Reshaping a minibinder against an Acinetobacter Knr4/Smi1-like protein

The target is a Knr4/Smi1-like domain-containing protein from Acinetobacter, possibly one domain of it: MNAITIISDYGEVNIDVIRDFENSKQVEFPKKYVDLISKYNGLSFIESWFNYINYDGEIDEASFSFLAYGNPIGSSSIESSQDFDIYSYNKIINFGTVGNGDYISFDYRSDLFSKDPQIVMLLHDKYVEDEDGNLKMKIIKIADNFNNFLDMLHS

The starting design is a 64-residue minibinder: GNMTEKEFEEEVERLTQLLIRFFKNMLSHLKSWTEEVTLDVDGRTVTIIIYNDDGVVTYEIFIQ

Predicted structure:
Amino acid sequence: MNAITIISDYGEVNIDVIRDFENSKQVEFPKKYVDLISKYNGLSFIESWFNYINYDGEIDEASFSFLAYGNPIGSSSIESSQDFDIYSYNKIINFGTVGNGDYISFDYRSDLFSKDPQIVMLLHDKYVEDEDGNLKMKIIKIADNFNNFLDMLHS
Amino acid sequence: GNMTEKEFEEEVERLTQLLIRFFKNMLSHLKSWTEEVTLDVDGRTVTIIIYNDDGVVTYEIFIQ
Repeated sequence: MNAITIISDYGEVNIDVIRDFENSKQVEFPKKYVDLISKYNGLSFIESWFNYINYDGEIDEASFSFLAYGNPIGSSSIESSQDFDIYSYNKIINFGTVGNGDYISFDYRSDLFSKDPQIVMLLHDKYVEDEDGNLKMKIIKIADNFNNFLDMLHS
Repeated sequence: GNMTEKEFEEEVERLTQLLIRFFKNMLSHLKSWTEEVTLDVDGRTVTIIIYNDDGVVTYEIFIQ
């Protein structure tokens, strides 16, 4: 990740808040994520665009923003953005959003003990039906890990 | 700061256009919005207020 130009954040957050959230999900988040978000809670920044292959197989572009801990006024809360019932997956943890309402997430489905899970996008308006008839958001792979995701970001 | 006044004004305008792009994308579900950003540009505090009124975008820049 190159130098960032901060648009907004909600200040520092005590690392114990982040650790408690990790424990509630029984995962360990990547170190670079924890270091960054503890200093800049709910960070939004100019160099936040990434290119990806969309669901139709075309090159597309999206802008990323972090979810915030502690439910600050005006924020998109990480605590309330983990709907695992009808439209989400238990082993996928949302940590950011893009402008159209899609989520950017850590994907622990292949290894719950990973310290460096792959990064995926959950599509807010496209669904698949699983074997039990439940609707789940469609998933697009974005990056092999969090650091690679940060390296994709540009202005 | 290292910038000439011309370079500073050009950088502020560049950042303003990038902010407009960012907010139009992140707030695309809203018909109208106002956003305020304070930046440090070459050691100077710059506040940029961006208005979107039903697709008509305007902005104000304050340098402190």

The site combines target strands, carrying Trp49, Glu61 to Ser65 and Val98, with loops that supply Ile7, Ile46, Gly99 and Ser155. The binder meets it mainly with its first helix. Binder residues Leu18, Leu19, Phe22 and Phe23, with Val37 from the first strand, cover the two target isoleucines. Further along the helix, Arg21 and Asn25 lie against the target's Trp49, and Met26 meets its Ser63, Val98 and Gly99.

Every structure here is a computed model, and every verdict on binding is a prediction drawn from it, not a measurement. Each mutant is built from the incumbent, the best design so far, and judged against it.

The first mutant swaps Ser28 to Gln and Val37 to Trp, and the modelled interface deteriorates sharply. Ser28, in a binder loop, only grazes the target's Gly99, while Val37 rests on its Ile7. With both enlarged, the binder cannot be placed reliably. Crowding near Ile7 is plausible, but either swap could be responsible.

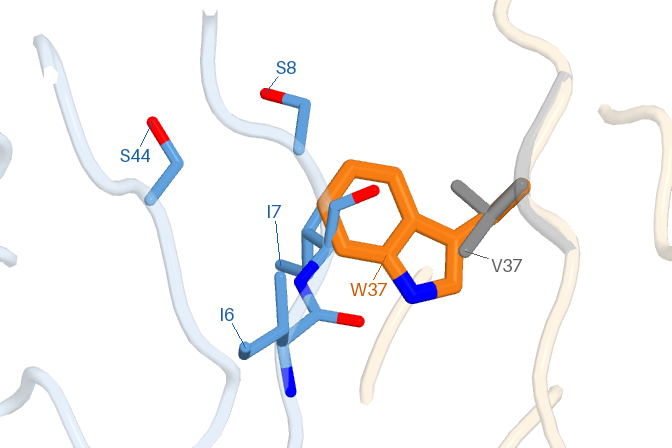
Val37 to Trp, laid onto the earlier pose near target Ile6, Ile7 and Ser44, with the old side chain gray, the new one orange and target residues blue. Each close-up shows one of several predicted models, with close polar atoms joined by dashes; the text counts only contacts that most of the models share.

Next comes Thr38 to Val, which is predicted to be very damaging. This strand residue has no consistent contact with the target, yet trading its hydroxyl for a methyl leaves the binding mode uncertain. The contacts offer no explanation.

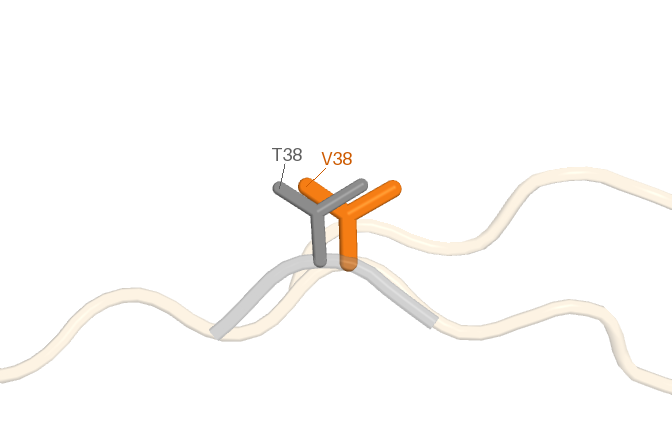
Thr38 to Val, with no target residue near enough to draw.

With Val37 to Ile, predicted affinity is lower. Valine sits against the target's Ile7, but isoleucine, just one carbon larger, fails to hold that contact. The spot seems to have little room for extra bulk.

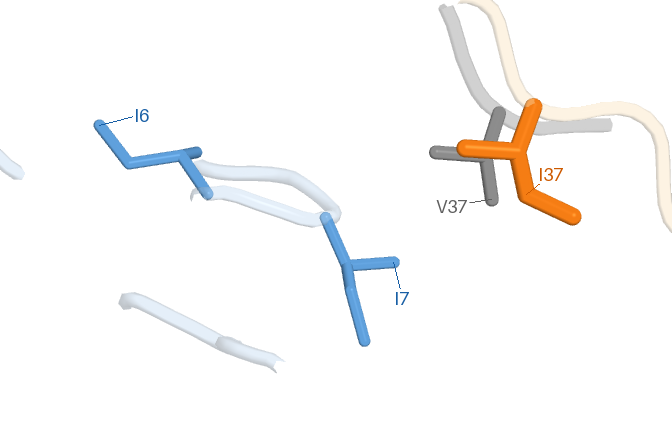
Val37 to Ile beside target Ile6 and Ile7.

Swapping Arg21 to Leu and Phe22 to Asn makes predicted affinity much lower, and no dependable pose emerges. Arg21 lies on the target's Trp49, forms a salt bridge with Glu61 and hydrogen-bonds to the Ser155 backbone. Leucine can make neither polar link, and asparagine is a poor substitute for a phenyl ring against the target's Ile7. The two losses cannot be separated.

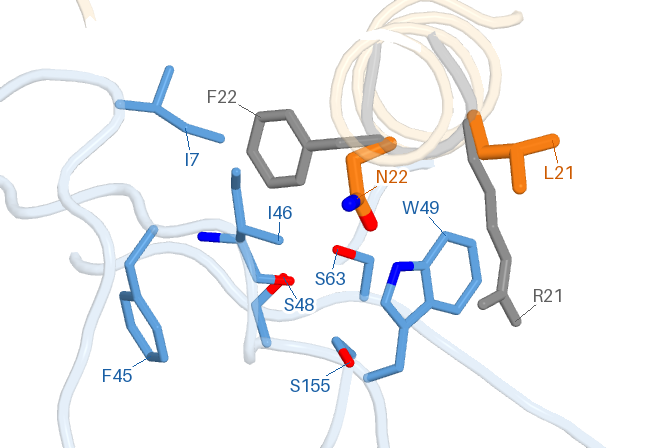
Arg21 to Leu and Phe22 to Asn, laid onto the earlier pose near target Ile7, Trp49 and Ser155.

Leu18 to Gln comes paired with Phe22 to Lys, and the modelled interface improves. Gln18 still touches the target's Ile46 but lets go of Ser155. Lys22 keeps the contact with target Ile7, adds Phe45, and hydrogen-bonds to Ser48, Ser63, Ser65 and the Phe64 backbone. Lysine plausibly suits a spot where a greasy patch borders a cluster of hydroxyls, though the credit belongs to the pair. Meanwhile the binder's Asn25 gains a hydrogen bond to the target's Gly99 backbone as Met26 eases away from that residue. This mutant becomes the incumbent.

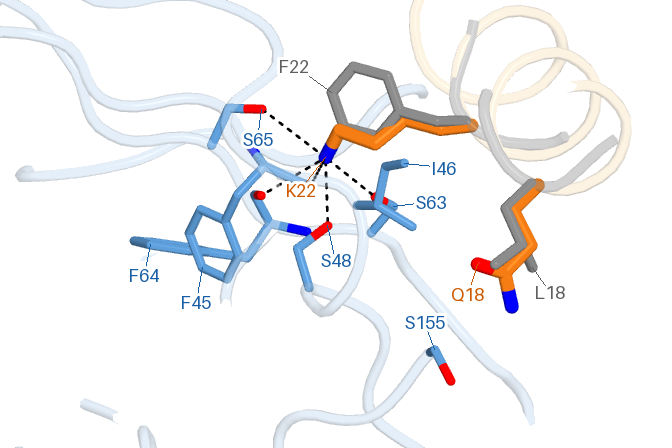
Leu18 to Gln and Phe22 to Lys among target Ile46, Ser48, Ser63, Phe64 and Ser65.

On this background, Asn25 to Trp is predicted to be damaging. The indole keeps the target's Trp49 and spreads over Ala62, Ser63 and Val98, but the backbone hydrogen bond moves from Gly99 to Val98. Covering more surface does not appear to make up for the altered fit.

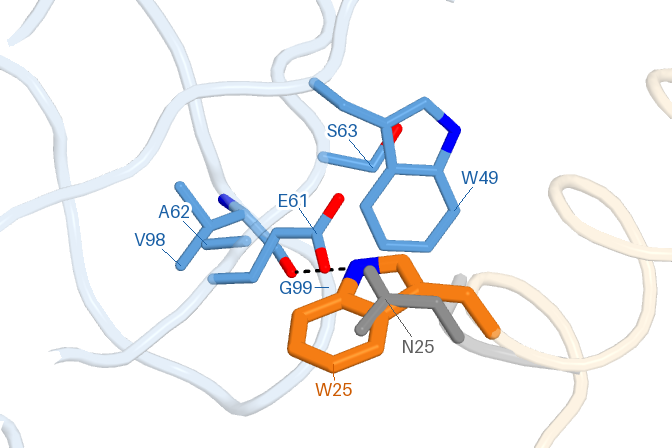
Asn25 to Trp near target Trp49, Ala62, Ser63, Val98 and Gly99.

Met26 to Tyr gives a far lower predicted affinity. In the incumbent, methionine only brushes the target's Ser44, Ser65 and Gly99. Tyrosine presses against Ser63, Ser65, Val98 and Gly99, and hydrogen-bonds to the Ser65 side chain and the backbones of Ser63, Ser65 and Thr97. These contacts look attractive and do not explain the loss; perhaps a rigid ring is awkward to accommodate here.

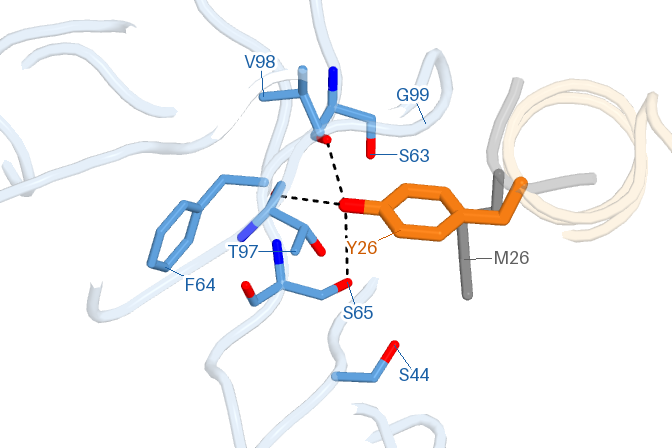
Met26 to Tyr near target Ser63, Ser65, Thr97, Val98 and Gly99.

When Lys22 to Val accompanies Met26 to Tyr, the modelled interface deteriorates, though less than with tyrosine alone. Short, nonpolar Val22 touches the target's Trp49 and gives up lysine's hydrogen bonds and its hold on Ile7 and Phe45. Tyr26 now merely skims target Ser65 and Gly99. The incumbent stays.

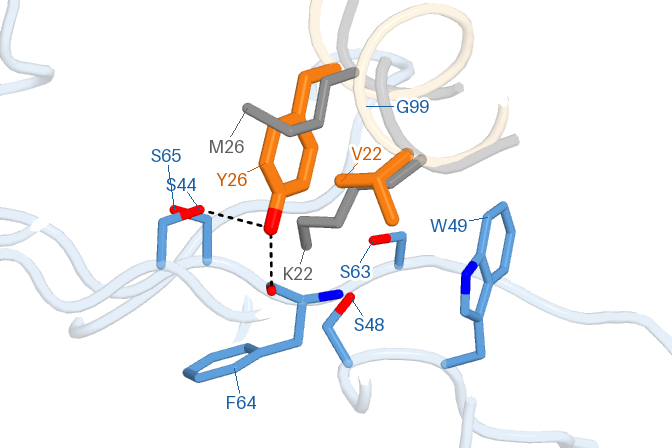
Lys22 to Val and Met26 to Tyr near target Trp49, Ser63, Ser65 and Gly99.

The next mutant takes Lys22 to Phe and Asn25 to His, a combination predicted to be advantageous. The restored Phe22 drops lysine's hydrogen bonds and rests on the target's Ile7 and Ser63. His25 lies against target Trp49, Ala62, Ser63 and Gly99, keeping the bond to the Gly99 backbone and adding one to that of Ser63. Its small polar ring seems able to cover surface and satisfy the backbone at once. The binder's Met26 also settles onto target Ser63, Val98 and Gly99. Both swaps pass into the new incumbent.

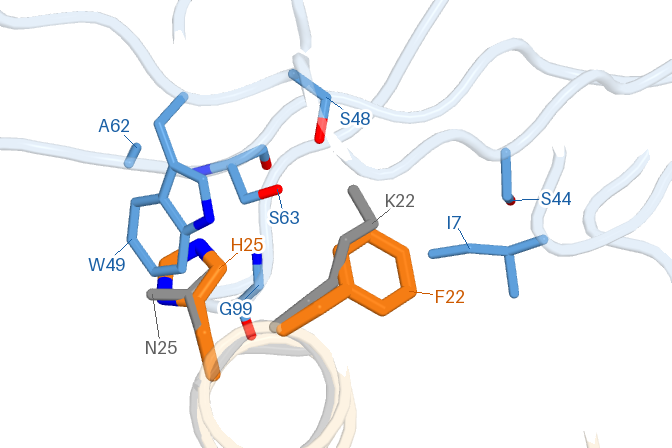
Lys22 to Phe and Asn25 to His near target Ile7, Trp49, Ala62, Ser63 and Gly99.

Predicted affinity is lower for Lys6 to Glu with His25 to Asn. Neither residue at binder position 6 engages the target. Asn25 retains only the target's Trp49, losing histidine's backbone bonds, and Phe22 slips off target Ser63, although Arg21 regains its bond to the Ser155 backbone. Losing histidine is the likelier cause, but the charge reversal may contribute.

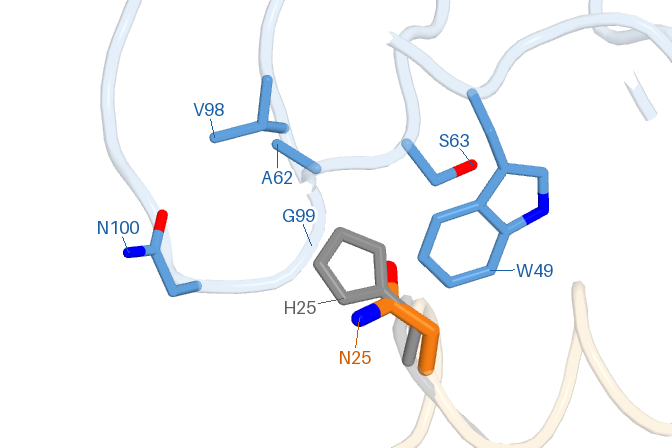
His25 to Asn near target Trp49, Ala62, Ser63 and Gly99.

Gln18 to Ser, made alone, gives a higher predicted affinity. In this incumbent glutamine touches the target's Ile46 and hydrogen-bonds to Ser155, whereas serine keeps just Ile46. The contacts do not account for the gain, though a small side chain may let the helix seat more comfortably. Ser18 is carried forward.

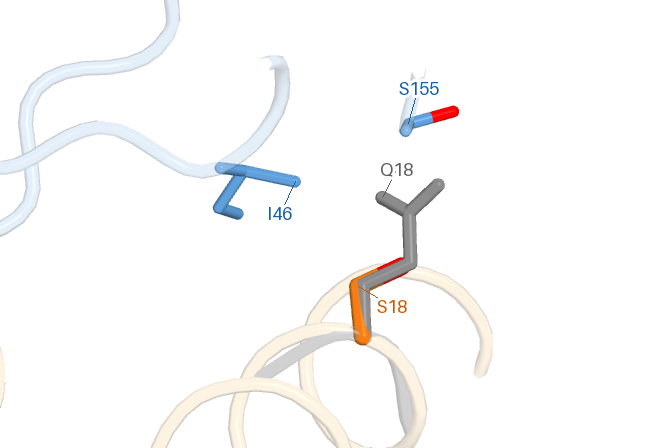
Gln18 to Ser beside target Ile46 and Ser155.

Met26 to His together with Leu39 to Trp is predicted to be severely damaging. Met26 is by now nestled among the target's Ser63, Phe64, Val98 and Gly99, while Leu39, on the binder's first strand, scarcely reaches target Thr5 and Ile6. The mutant has no trustworthy pose, so either new ring could be at fault.

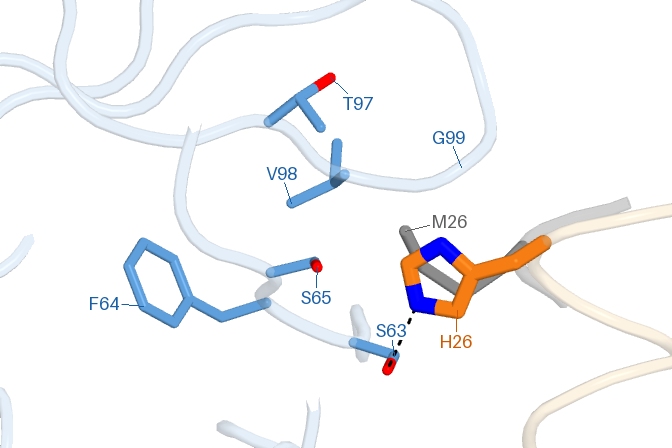
Met26 to His near target Ser63, Phe64, Val98 and Gly99.

Met26 to Tyr is then tried on the current incumbent, and the modelled interface deteriorates steeply. Tyrosine again hydrogen-bonds to the target's Ser63, Ser65 and Thr97, but methionine's contact with Phe64 disappears and the binder's Phe22 loses target Ser44. The same result on two backgrounds suggests that this niche prefers a flexible, nonpolar chain.

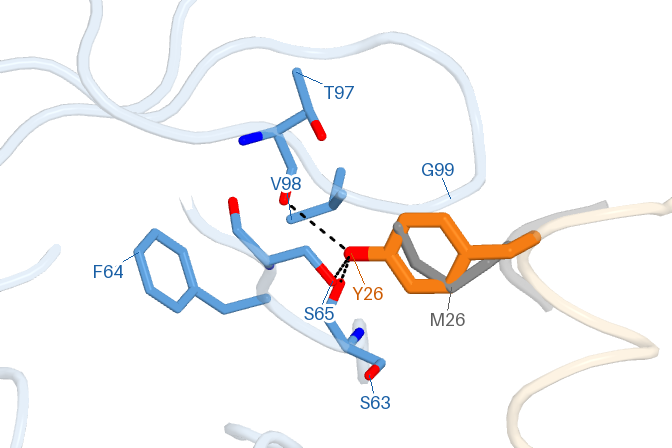
Met26 to Tyr among target Ser63, Phe64, Ser65 and Thr97.

For His25 to Trp, predicted affinity is much lower. Tryptophan still covers the target's Trp49, Ala62 and Ser63, but trades the backbone bonds to Ser63 and Gly99 for one to Val98. Both it and the binder's Met26 lose touch with Gly99, as though the larger ring holds the helix away from that target loop.

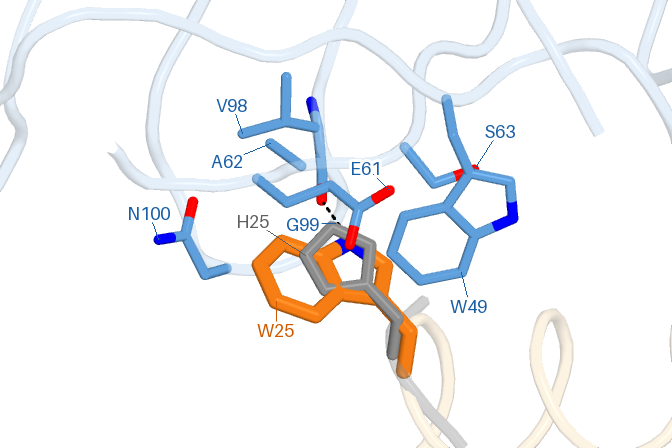
His25 to Trp near target Trp49, Ala62, Ser63, Val98 and Gly99.

Leu15 to Phe, earlier in the helix, is predicted to be highly damaging. Leucine sits at the fringe of the target's Thr5 and Ile46, and phenylalanine makes full contact with both. Added contact does not explain a loss, but the ring may disturb how the helix sits.

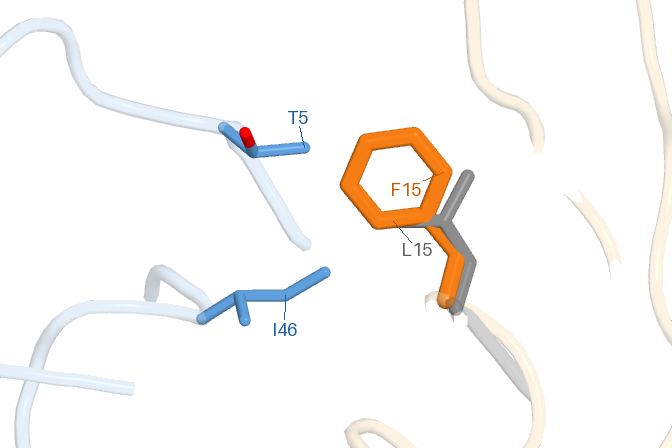
Leu15 to Phe beside target Thr5 and Ile46.

With Ser18 to Glu and Phe22 to Tyr, the modelled interface deteriorates. Glu18 keeps the target's Ile46 and extends to Ser155. Tyr22 stays on target Ile7, touches Ser63 and hydrogen-bonds to Ser44, which phenylalanine simply leaned against. A charge beside an isoleucine or a partly buried hydroxyl could each carry a cost, and this mutant cannot tell them apart.

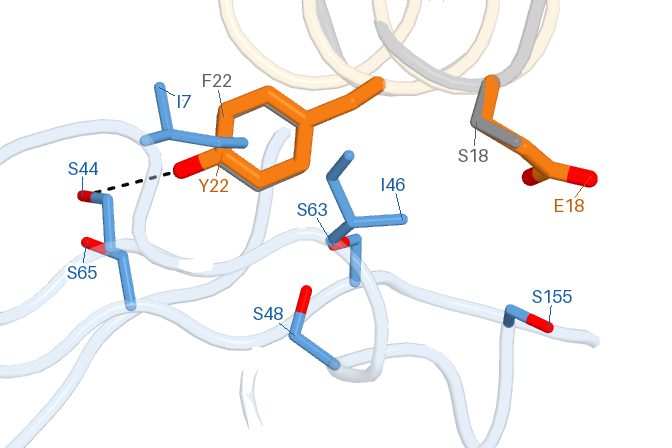
Ser18 to Glu and Phe22 to Tyr near target Ile7, Ser44, Ile46 and Ser155.

His25 to Ser makes predicted affinity lower. Serine touches the target's Trp49 and hydrogen-bonds to Ser63, but seems too short to span Ala62 and Gly99 as well. A new contact between the binder's Met26 and target Ser65 does not compensate.

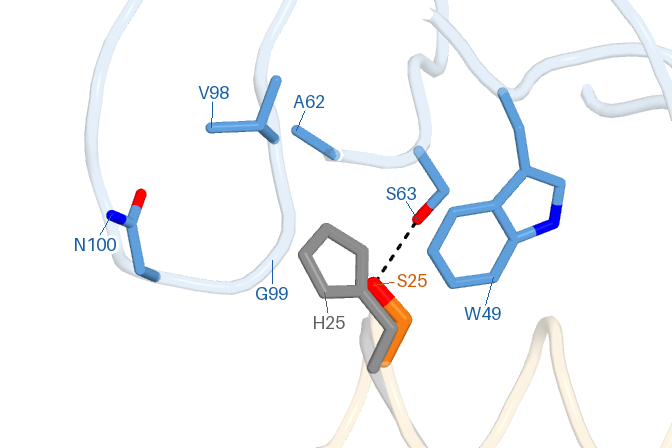
His25 to Ser near target Trp49, Ala62, Ser63 and Gly99.

Combining Leu15 to Phe with Arg21 to Met is predicted to be very damaging. The binder adopts a different pose, with Phe15 against the target's Glu129 and Leu135, outside the original site. Met21 holds none of arginine's contacts with target Trp49, Glu61 and Ser155. Losing the salt bridge may free the helix to move, but Phe15 alone already does great harm in the model.

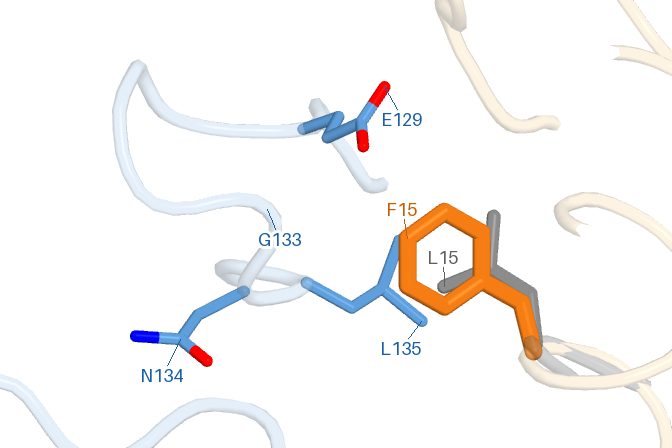
Leu15 to Phe near target Glu129 and Leu135, with the old binder laid onto the new pose.

The best design overall is the incumbent left by the Gln18 to Ser swap: GNMTEKEFEEEVERLTQSLIRFFKHMLSHLKSWTEEVTLDVDGRTVTIIIYNDDGVVTYEIFIQ

It differs from the start only by Leu18 to Ser and Asn25 to His, since position 22 returns to phenylalanine. Its predicted affinity is far higher than the starting design's, and its modelled interface is a confident one, in which the binder's Ser28 also hydrogen-bonds to the target's Gly99 backbone.

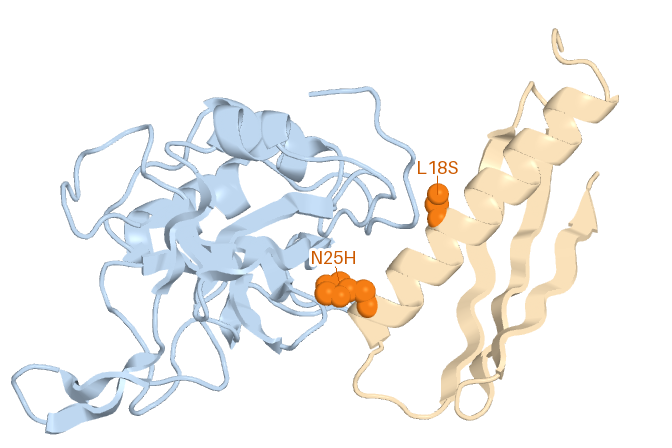
The final complex, with the target pale blue, the binder pale orange and the side chains that differ from the start as orange spheres.

For this target, the predictions favor a helix that joins nonpolar packing to well-placed polar bonds. Binder residues Leu19, Phe22, Phe23 and Val37 cover the target's Ile7, with Leu19 and a small Ser18 against Ile46. Lysine is a plausible alternative at binder position 22, though it is only seen alongside another swap. Arg21 links the target's Trp49, Glu61 and Ser155 and looks worth keeping, although it is never changed alone. Position 25 does best with histidine, which lies on the target's Trp49 and bonds to the Ser63 and Gly99 backbones, where asparagine and serine seem too small and tryptophan too large. Position 26 favors flexible methionine beside the target's Phe64 and Val98.

The predictions argue against aromatic rings at binder positions 15 and 26, extra bulk at 37, and replacing Thr38 with valine, even though it makes no steady contact. On this surface, more contacts or more hydrogen bonds often come with lower predicted affinity, and the models favor side chains sized to fit their spot.